The target is the delta subunit of Campylobacter F0F1 ATP synthase, or a domain of it: MENIIARRYAKAIASRADINDFYQNLCILNSAFVLPKFKNIIESNEIKKERKMEFLDSFFDIKNSSFQNFLRLLIENSRLECIPQIVKELERQKDIKKKRF

The starting design is a 79-residue minibinder: SEKEEEIERLKLKIIILKEFIRILEKLIELIREMSEDGGKSDEEAEENEEDIEELKKLKKLAKKLLKKAKKKLKELESQ

Structure prediction before any mutation:
């Protein structure tokens, strides 16, 4: 279930011209998933979605409005926990493209 | 080249480490804000303080790793 959802997100990202910016930003967020407290916060129903958005956005000095909109989408659908699998899928797709060339 | 690829991987690692440190700082800020909002039990406040201390230790380690990565990058670029 989560694997299918993450694949759909990765596919939408892979078609974008700014895929490298999305990938780098997702890698940054993914690095934080090793922290139990970070994971607890982003998965908590007790923390308002607006506060989650403010928290995540504070990590990025240079704002990419498309990436900000993507984070809002994940928050609204309660899919932030998909980020590690989205990164994994993007990396798998990059490896496939390299092998073909 | 393999050297150029190693340099690019190290640059990405440095970017991720810098932002990981920033994430730790923002996570500490958020925990403090949540503790200040009131309604927290003494047990929850103590857990929050323990979490903050753990994150500070990780921040110190991440800063050491960042310094090491920057030093390695400088070494590779000087070859």

The site is a largely helical surface. The binder's first helix lies across nonpolar target residues including I28, A32, F38, F55 and F59, along with L35 in a loop. Target K37, R51 and D61 provide salt bridges. No experiment underlies what follows: structures and binding outcomes alike are computed. Each round alters the parent sequence, the best design so far.

## Round 1: K26Q

The bottom line on K26Q is much poorer predicted binding. Binder K26 rests against target S58 and F59, probably through the hydrocarbon part of its side chain. Glutamine is shorter and uncharged, but the variant cannot be placed reliably, so the cause is uncertain. The parent stays.

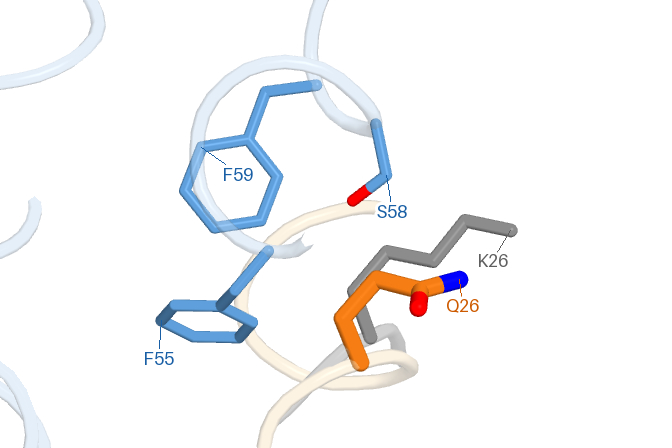
K26Q beside target F55, S58 and F59, with the old side chain gray, the new one orange and target residues blue. These views use one predicted model apiece and draw its polar contacts as dashes; the text goes by what most predictions agree on, which may be fewer bonds.

## Round 2: I31N

For I31N, predicted binding deteriorates sharply relative to the parent sequence. Binder I31 leans on target K37, whereas the variant has no dependable binding mode. Asparagine may be too polar for the lysine's hydrocarbon stem, and it is also a poorer helix former. I31 is kept.

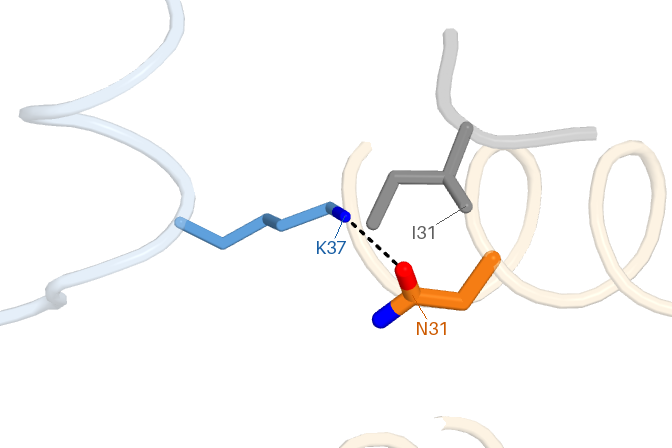
I31N near target K37.

## Round 3: K26M

Following K26M, modelled binding is reduced. Methionine offers a long, flexible chain without lysine's charge, yet the contacts with target S58 and F59 give way to an uncertain placement. Length and hydrophobicity alone apparently do not suffice in this parent, and K26 remains.

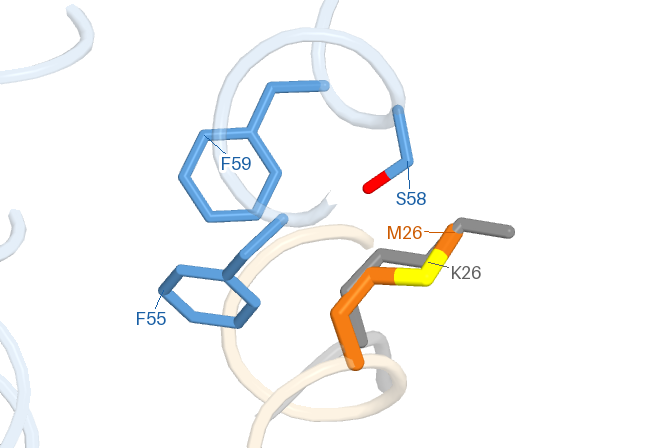
K26M with target F55, S58 and F59.

## Round 4: L55N+L58V

As a result of L55N+L58V, predicted affinity is gained. Both positions lie on the binder's second helix. L55 has no lasting target contact, while N55 grazes target L35 and K37; position 58 brushes target L35 before and after. Such faint contacts do not explain the gain, and neither change is tested alone. Both are carried forward.

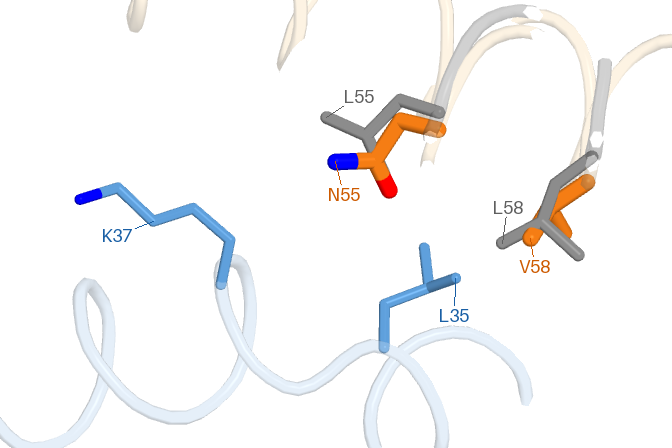
L55N+L58V near target L35 and K37.

## Round 5: D37R

For D37R, the computed verdict is neutral. Reversing the charge removes binder D37's salt bridge to target R51, and the arginine finds no lasting partner. Binder R22 also loses contact with target F59. The bridge appears dispensable, but with no improvement the parent stays.

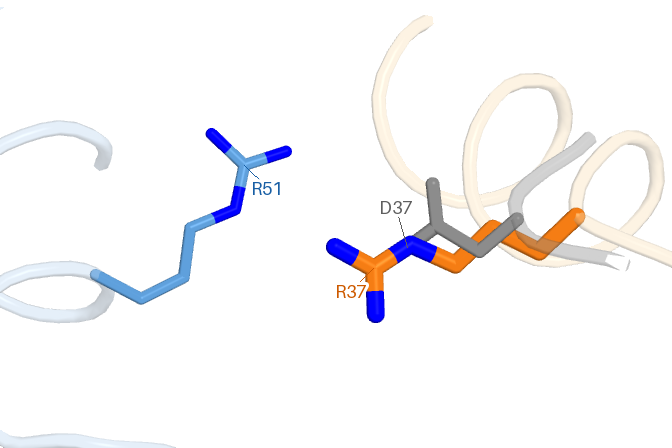
D37R near target R51.

## Round 6: R22V

Benchmarked against the parent sequence, R22V ranks higher for predicted binding. Both arginine and valine at this first-helix position touch target F59. A compact nonpolar group is a reasonable partner for an aromatic ring, though the unchanged contact leaves the gain unexplained. V22 joins the parent.

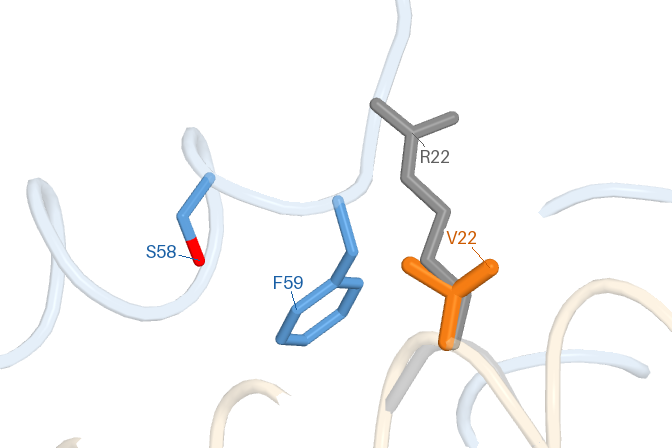
R22V beside target S58 and F59.

## Round 7: L24F+L27M+V58S

L24F+L27M+V58S comes down to much poorer predicted binding. In the parent, binder L24 and V58 meet target L35, while binder L27 sits against target K37, F38 and F55. The variant has no reliable placement. Added bulk, flexibility and polarity could each disturb this nonpolar fit, and their effects cannot be separated. All three changes are dropped.

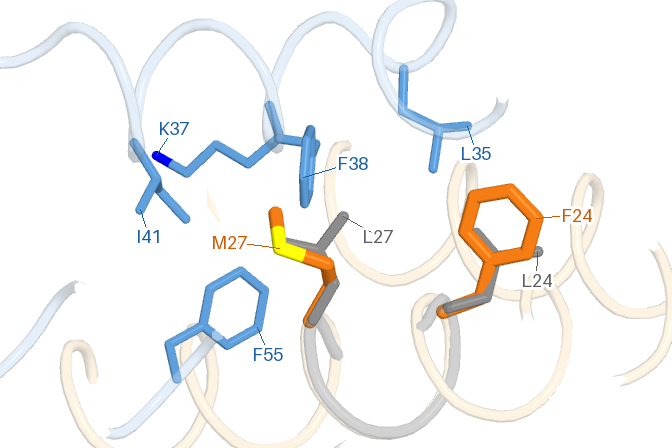
L27M and L24F, with the variant laid onto the earlier design's pose, near target L35, K37, F38, I41 and F55.

## Round 8: F20Y+K26P

With F20Y+K26P, predicted binding deteriorates greatly. Binder F20 covers target S31, A32, V34 and L35, and K26 meets target S58 and F59; the variant's position is unresolved. Proline lacks the backbone NH needed within a helix, making it a plausible cause, but tyrosine's added hydroxyl may also matter. Neither is kept.

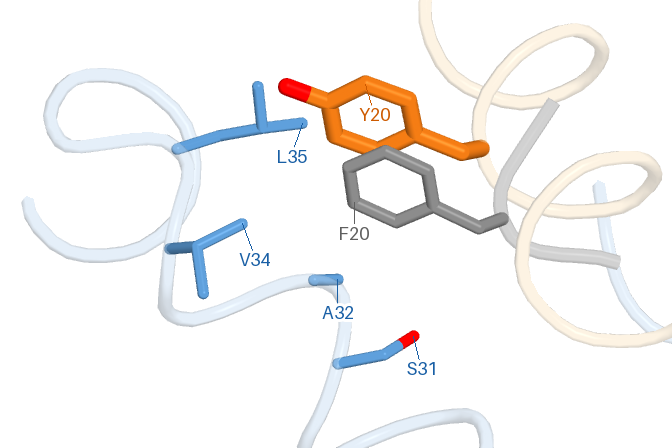
F20Y against target S31, A32, V34 and L35.

## Round 9: V22F

Following V22F, modelled binding is reduced. Phenylalanine still touches target F59. Elsewhere, binder L12 replaces I15 against target Q24, and binder D51 gains a packing contact with target K37. The rigid ring may shift the helix, with no net benefit from pairing two aromatics. V22 stays.

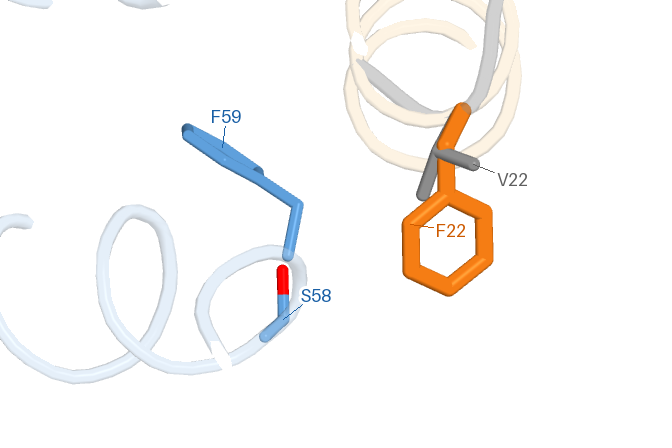
V22F beside target S58 and F59.

## Round 10: E19M

E19M brings a gain in predicted affinity. Binder E19 touches target I28; methionine keeps that contact and also reaches target F59, although binder V58 loses its contact with target L35. Removing a charge from this nonpolar neighborhood may help, as may the added reach. M19 is carried forward.

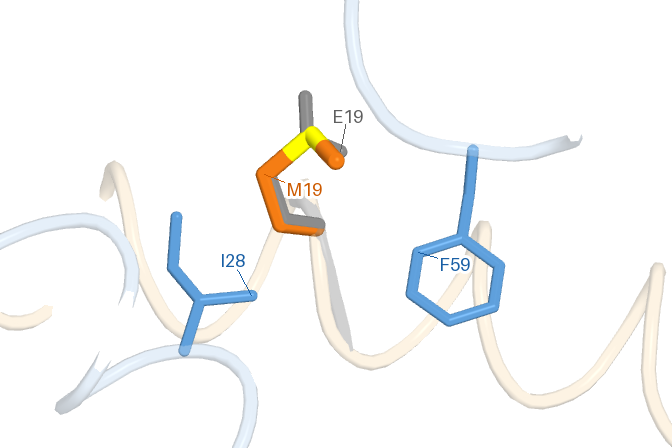
E19M near target I28 and F59.

## Round 11: M19W+F20I+D51Y

The computed verdict on M19W+F20I+D51Y is a large loss. Binder W19 still meets target I28 and F59, while I20 keeps target S31, A32 and L35 but misses V34. Binder Y51 trades the salt bridge with target K37 for packing against P36 and K37.

Binder M34 now touches target I41, E54 touches target P36, and N55 hydrogen bonds to the P36 backbone. Meanwhile, binder I16, I23 and L27 lose target C27, I28 and K37, respectively. New peripheral contacts seem not to repay a loosened center, though no single change can be blamed. The parent stays.

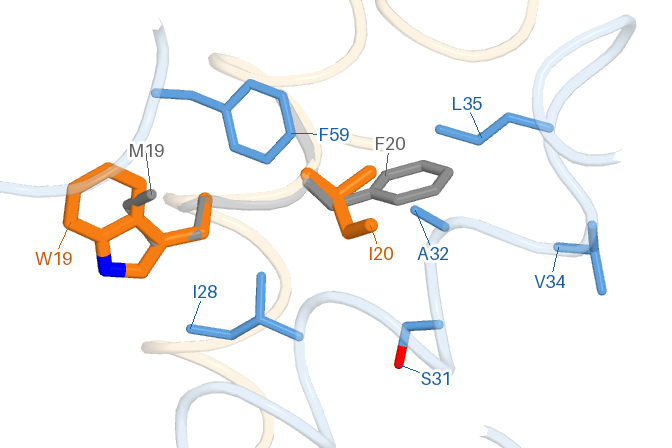
F20I and M19W with target I28, S31, A32, V34, L35 and F59.

## Round 12: L12W+I16M+M19G

Set against the parent sequence, L12W+I16M+M19G ranks higher for predicted binding. Binder L12 only skims target Y23 and Q24, whereas tryptophan's broad ring lies against both and C27. Binder M16 adds target I28 to the existing C27 contact. G19 gives up target F59 and scarcely reaches I28.

Binder I23 gains target L29 and K26 gains target F55, while F20 loses target V34. Larger groups at 12 and 16, with room made at 19, may let the helix seat more closely. The credit belongs to the set, and all three are carried forward.

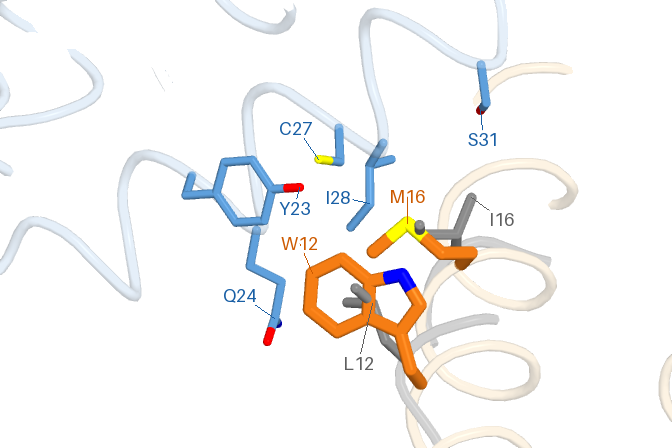
I16M and L12W with target Y23, Q24, C27, I28 and S31.

## Round 13: G19Y+V22E+K26T

The bottom line on G19Y+V22E+K26T is far poorer predicted binding. Binder G19 lies near target I28, V22 touches target F59, and K26 spans target F55, S58 and F59. The variant cannot be positioned with certainty. Crowding at 19, a negative charge beside F59, or shorter reach at 26 could each contribute. The parent is retained.

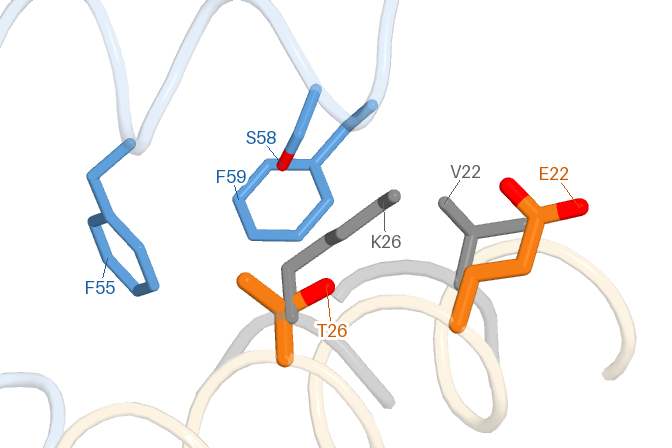
K26T and V22E near target F55, S58 and F59.

## Round 14: I23A+K26Q

For I23A+K26Q, predicted binding persists essentially unchanged. Binder I23 contacts target I28, L29, A32, F38 and F59, of which alanine keeps only F59. Binder Q26 preserves lysine's contacts and adds a hydrogen bond to target S58. Binder F20 gains target V34 and L27 gains target L35, which may offset the lost packing. Neither change is adopted.

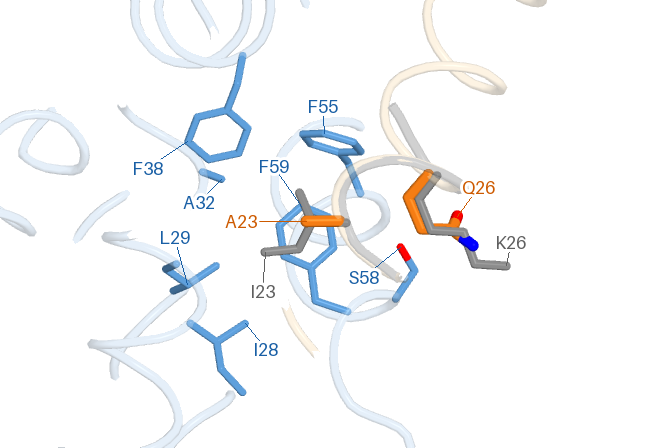
I23A+K26Q with target I28, L29, A32, F38, F55, S58 and F59.

## Round 15: F20W

Following F20W, modelled binding is reduced. Tryptophan retains contact with target S31, A32 and L35 and adds a hydrogen bond to the S31 backbone. The contacts do not account for the loss; the larger ring may simply fit less well. Binder F20 stays.

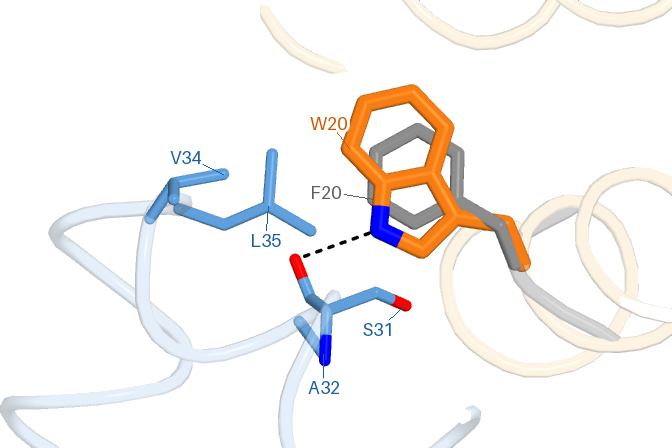
F20W against target S31, A32, V34 and L35.

## Round 16: V22R+D37E

With V22R+D37E, predicted affinity is neither gained nor lost. Binder R22 keeps the contact with target F59, hydrogen bonds to the S58 backbone and forms a salt bridge with D61. Binder E37, longer than aspartate, turns a marginal contact with target R51 into a salt bridge. These polar links may only repay the cost of shedding water and ordering side chains. The parent stays.

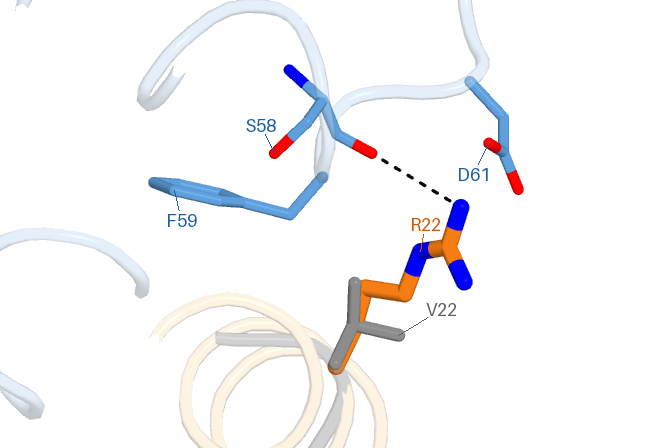
V22R near target S58, F59 and D61.

## Round 17: V22R+K26Q+L61K

For V22R+K26Q+L61K, the computed verdict is neutral. Binder R22 and Q26 preserve their predecessors' packing and hydrogen bond to target S58, R22 through the target backbone. Binder position 61, on the second helix, has no lasting target contact either way. Valine's earlier advantage over arginine is not evident in this combination, which is not adopted.

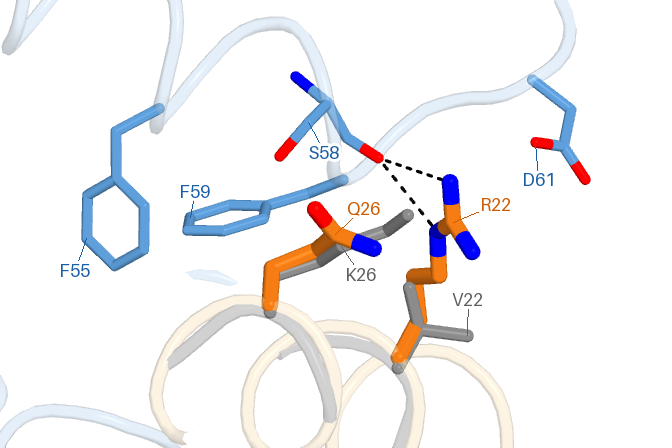
K26Q and V22R with target F55, S58, F59 and D61.

## Round 18: K26Q

Compared with the parent sequence, K26Q ranks about equally for predicted binding. Glutamine keeps target F55, S58 and F59 and adds a hydrogen bond to S58. The same change was very costly in round 1, which suggests that the remodelled interface depends less on this lysine. K26 is retained.

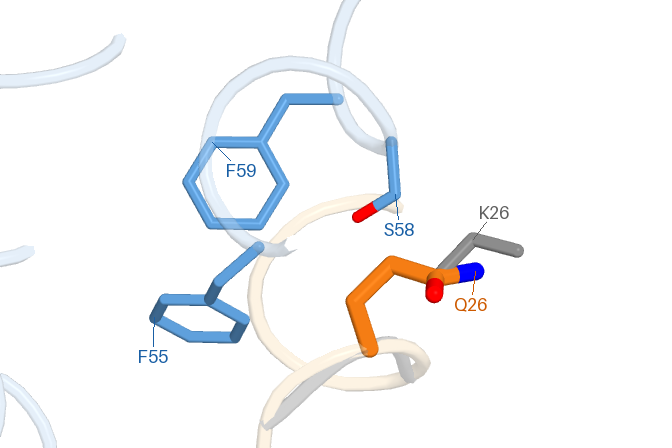
K26Q beside target F55, S58 and F59.

## What the target favors

The best design comes from round 12: SEKEEEIERLKWKIIMLKGFIVILEKLIELIREMSEDGGKSDEEAEENEEDIEENKKVKKLAKKLLKKAKKKLKELESQ

It carries L12W+I16M+E19G+R22V+L55N+L58V. Its predicted binding is far better than that of the starting design, and its interface is modelled with confidence.

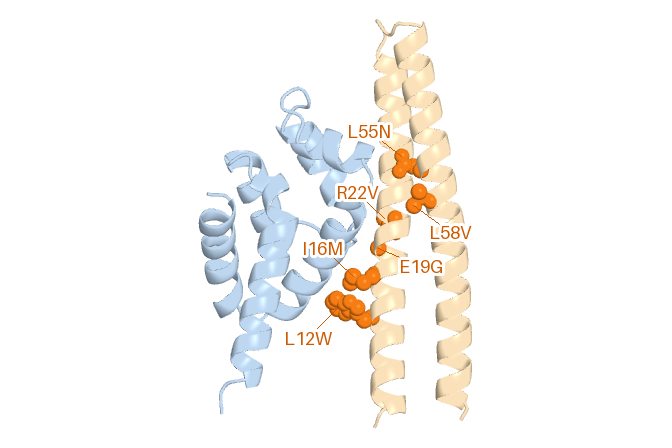
The whole final complex, with the target pale blue, the binder pale orange and side chains that differ from the start as orange spheres.

The predictions favor a mostly nonpolar face on the binder's first helix. At one end, a broad aromatic at 12 covers target Y23, Q24 and C27, with I15 against Q24 and flexible M16 reaching C27 and I28. This arrangement is favored together with glycine at 19; in the earlier background, methionine there beats glutamate.

In the middle, phenylalanine at binder 20 suits target S31, A32 and L35, and compact valine at 22 suits target F59. Binder I23 has broad contacts, although alanine is tolerated alongside Q26. Lysine at 26 is the safer partner for target F55, S58 and F59, with glutamine acceptable in the final background. Aliphatic binder residues at 24, 27, 30 and 31 cover target L35, K37, F38, I41 and F55. At the rim, acidic binder E33 and D51 pair with target R51 and K37, respectively.

The predictions disfavor tryptophan at binder 20, phenylalanine at 22 and, in the starting background, asparagine at 31 or methionine at 26. Proline within the contact helix and large aromatics at 19 are also suspect, though tested only in combinations. Extra hydrogen bonds and salt bridges bring no clear predicted benefit, so a close nonpolar fit deserves priority.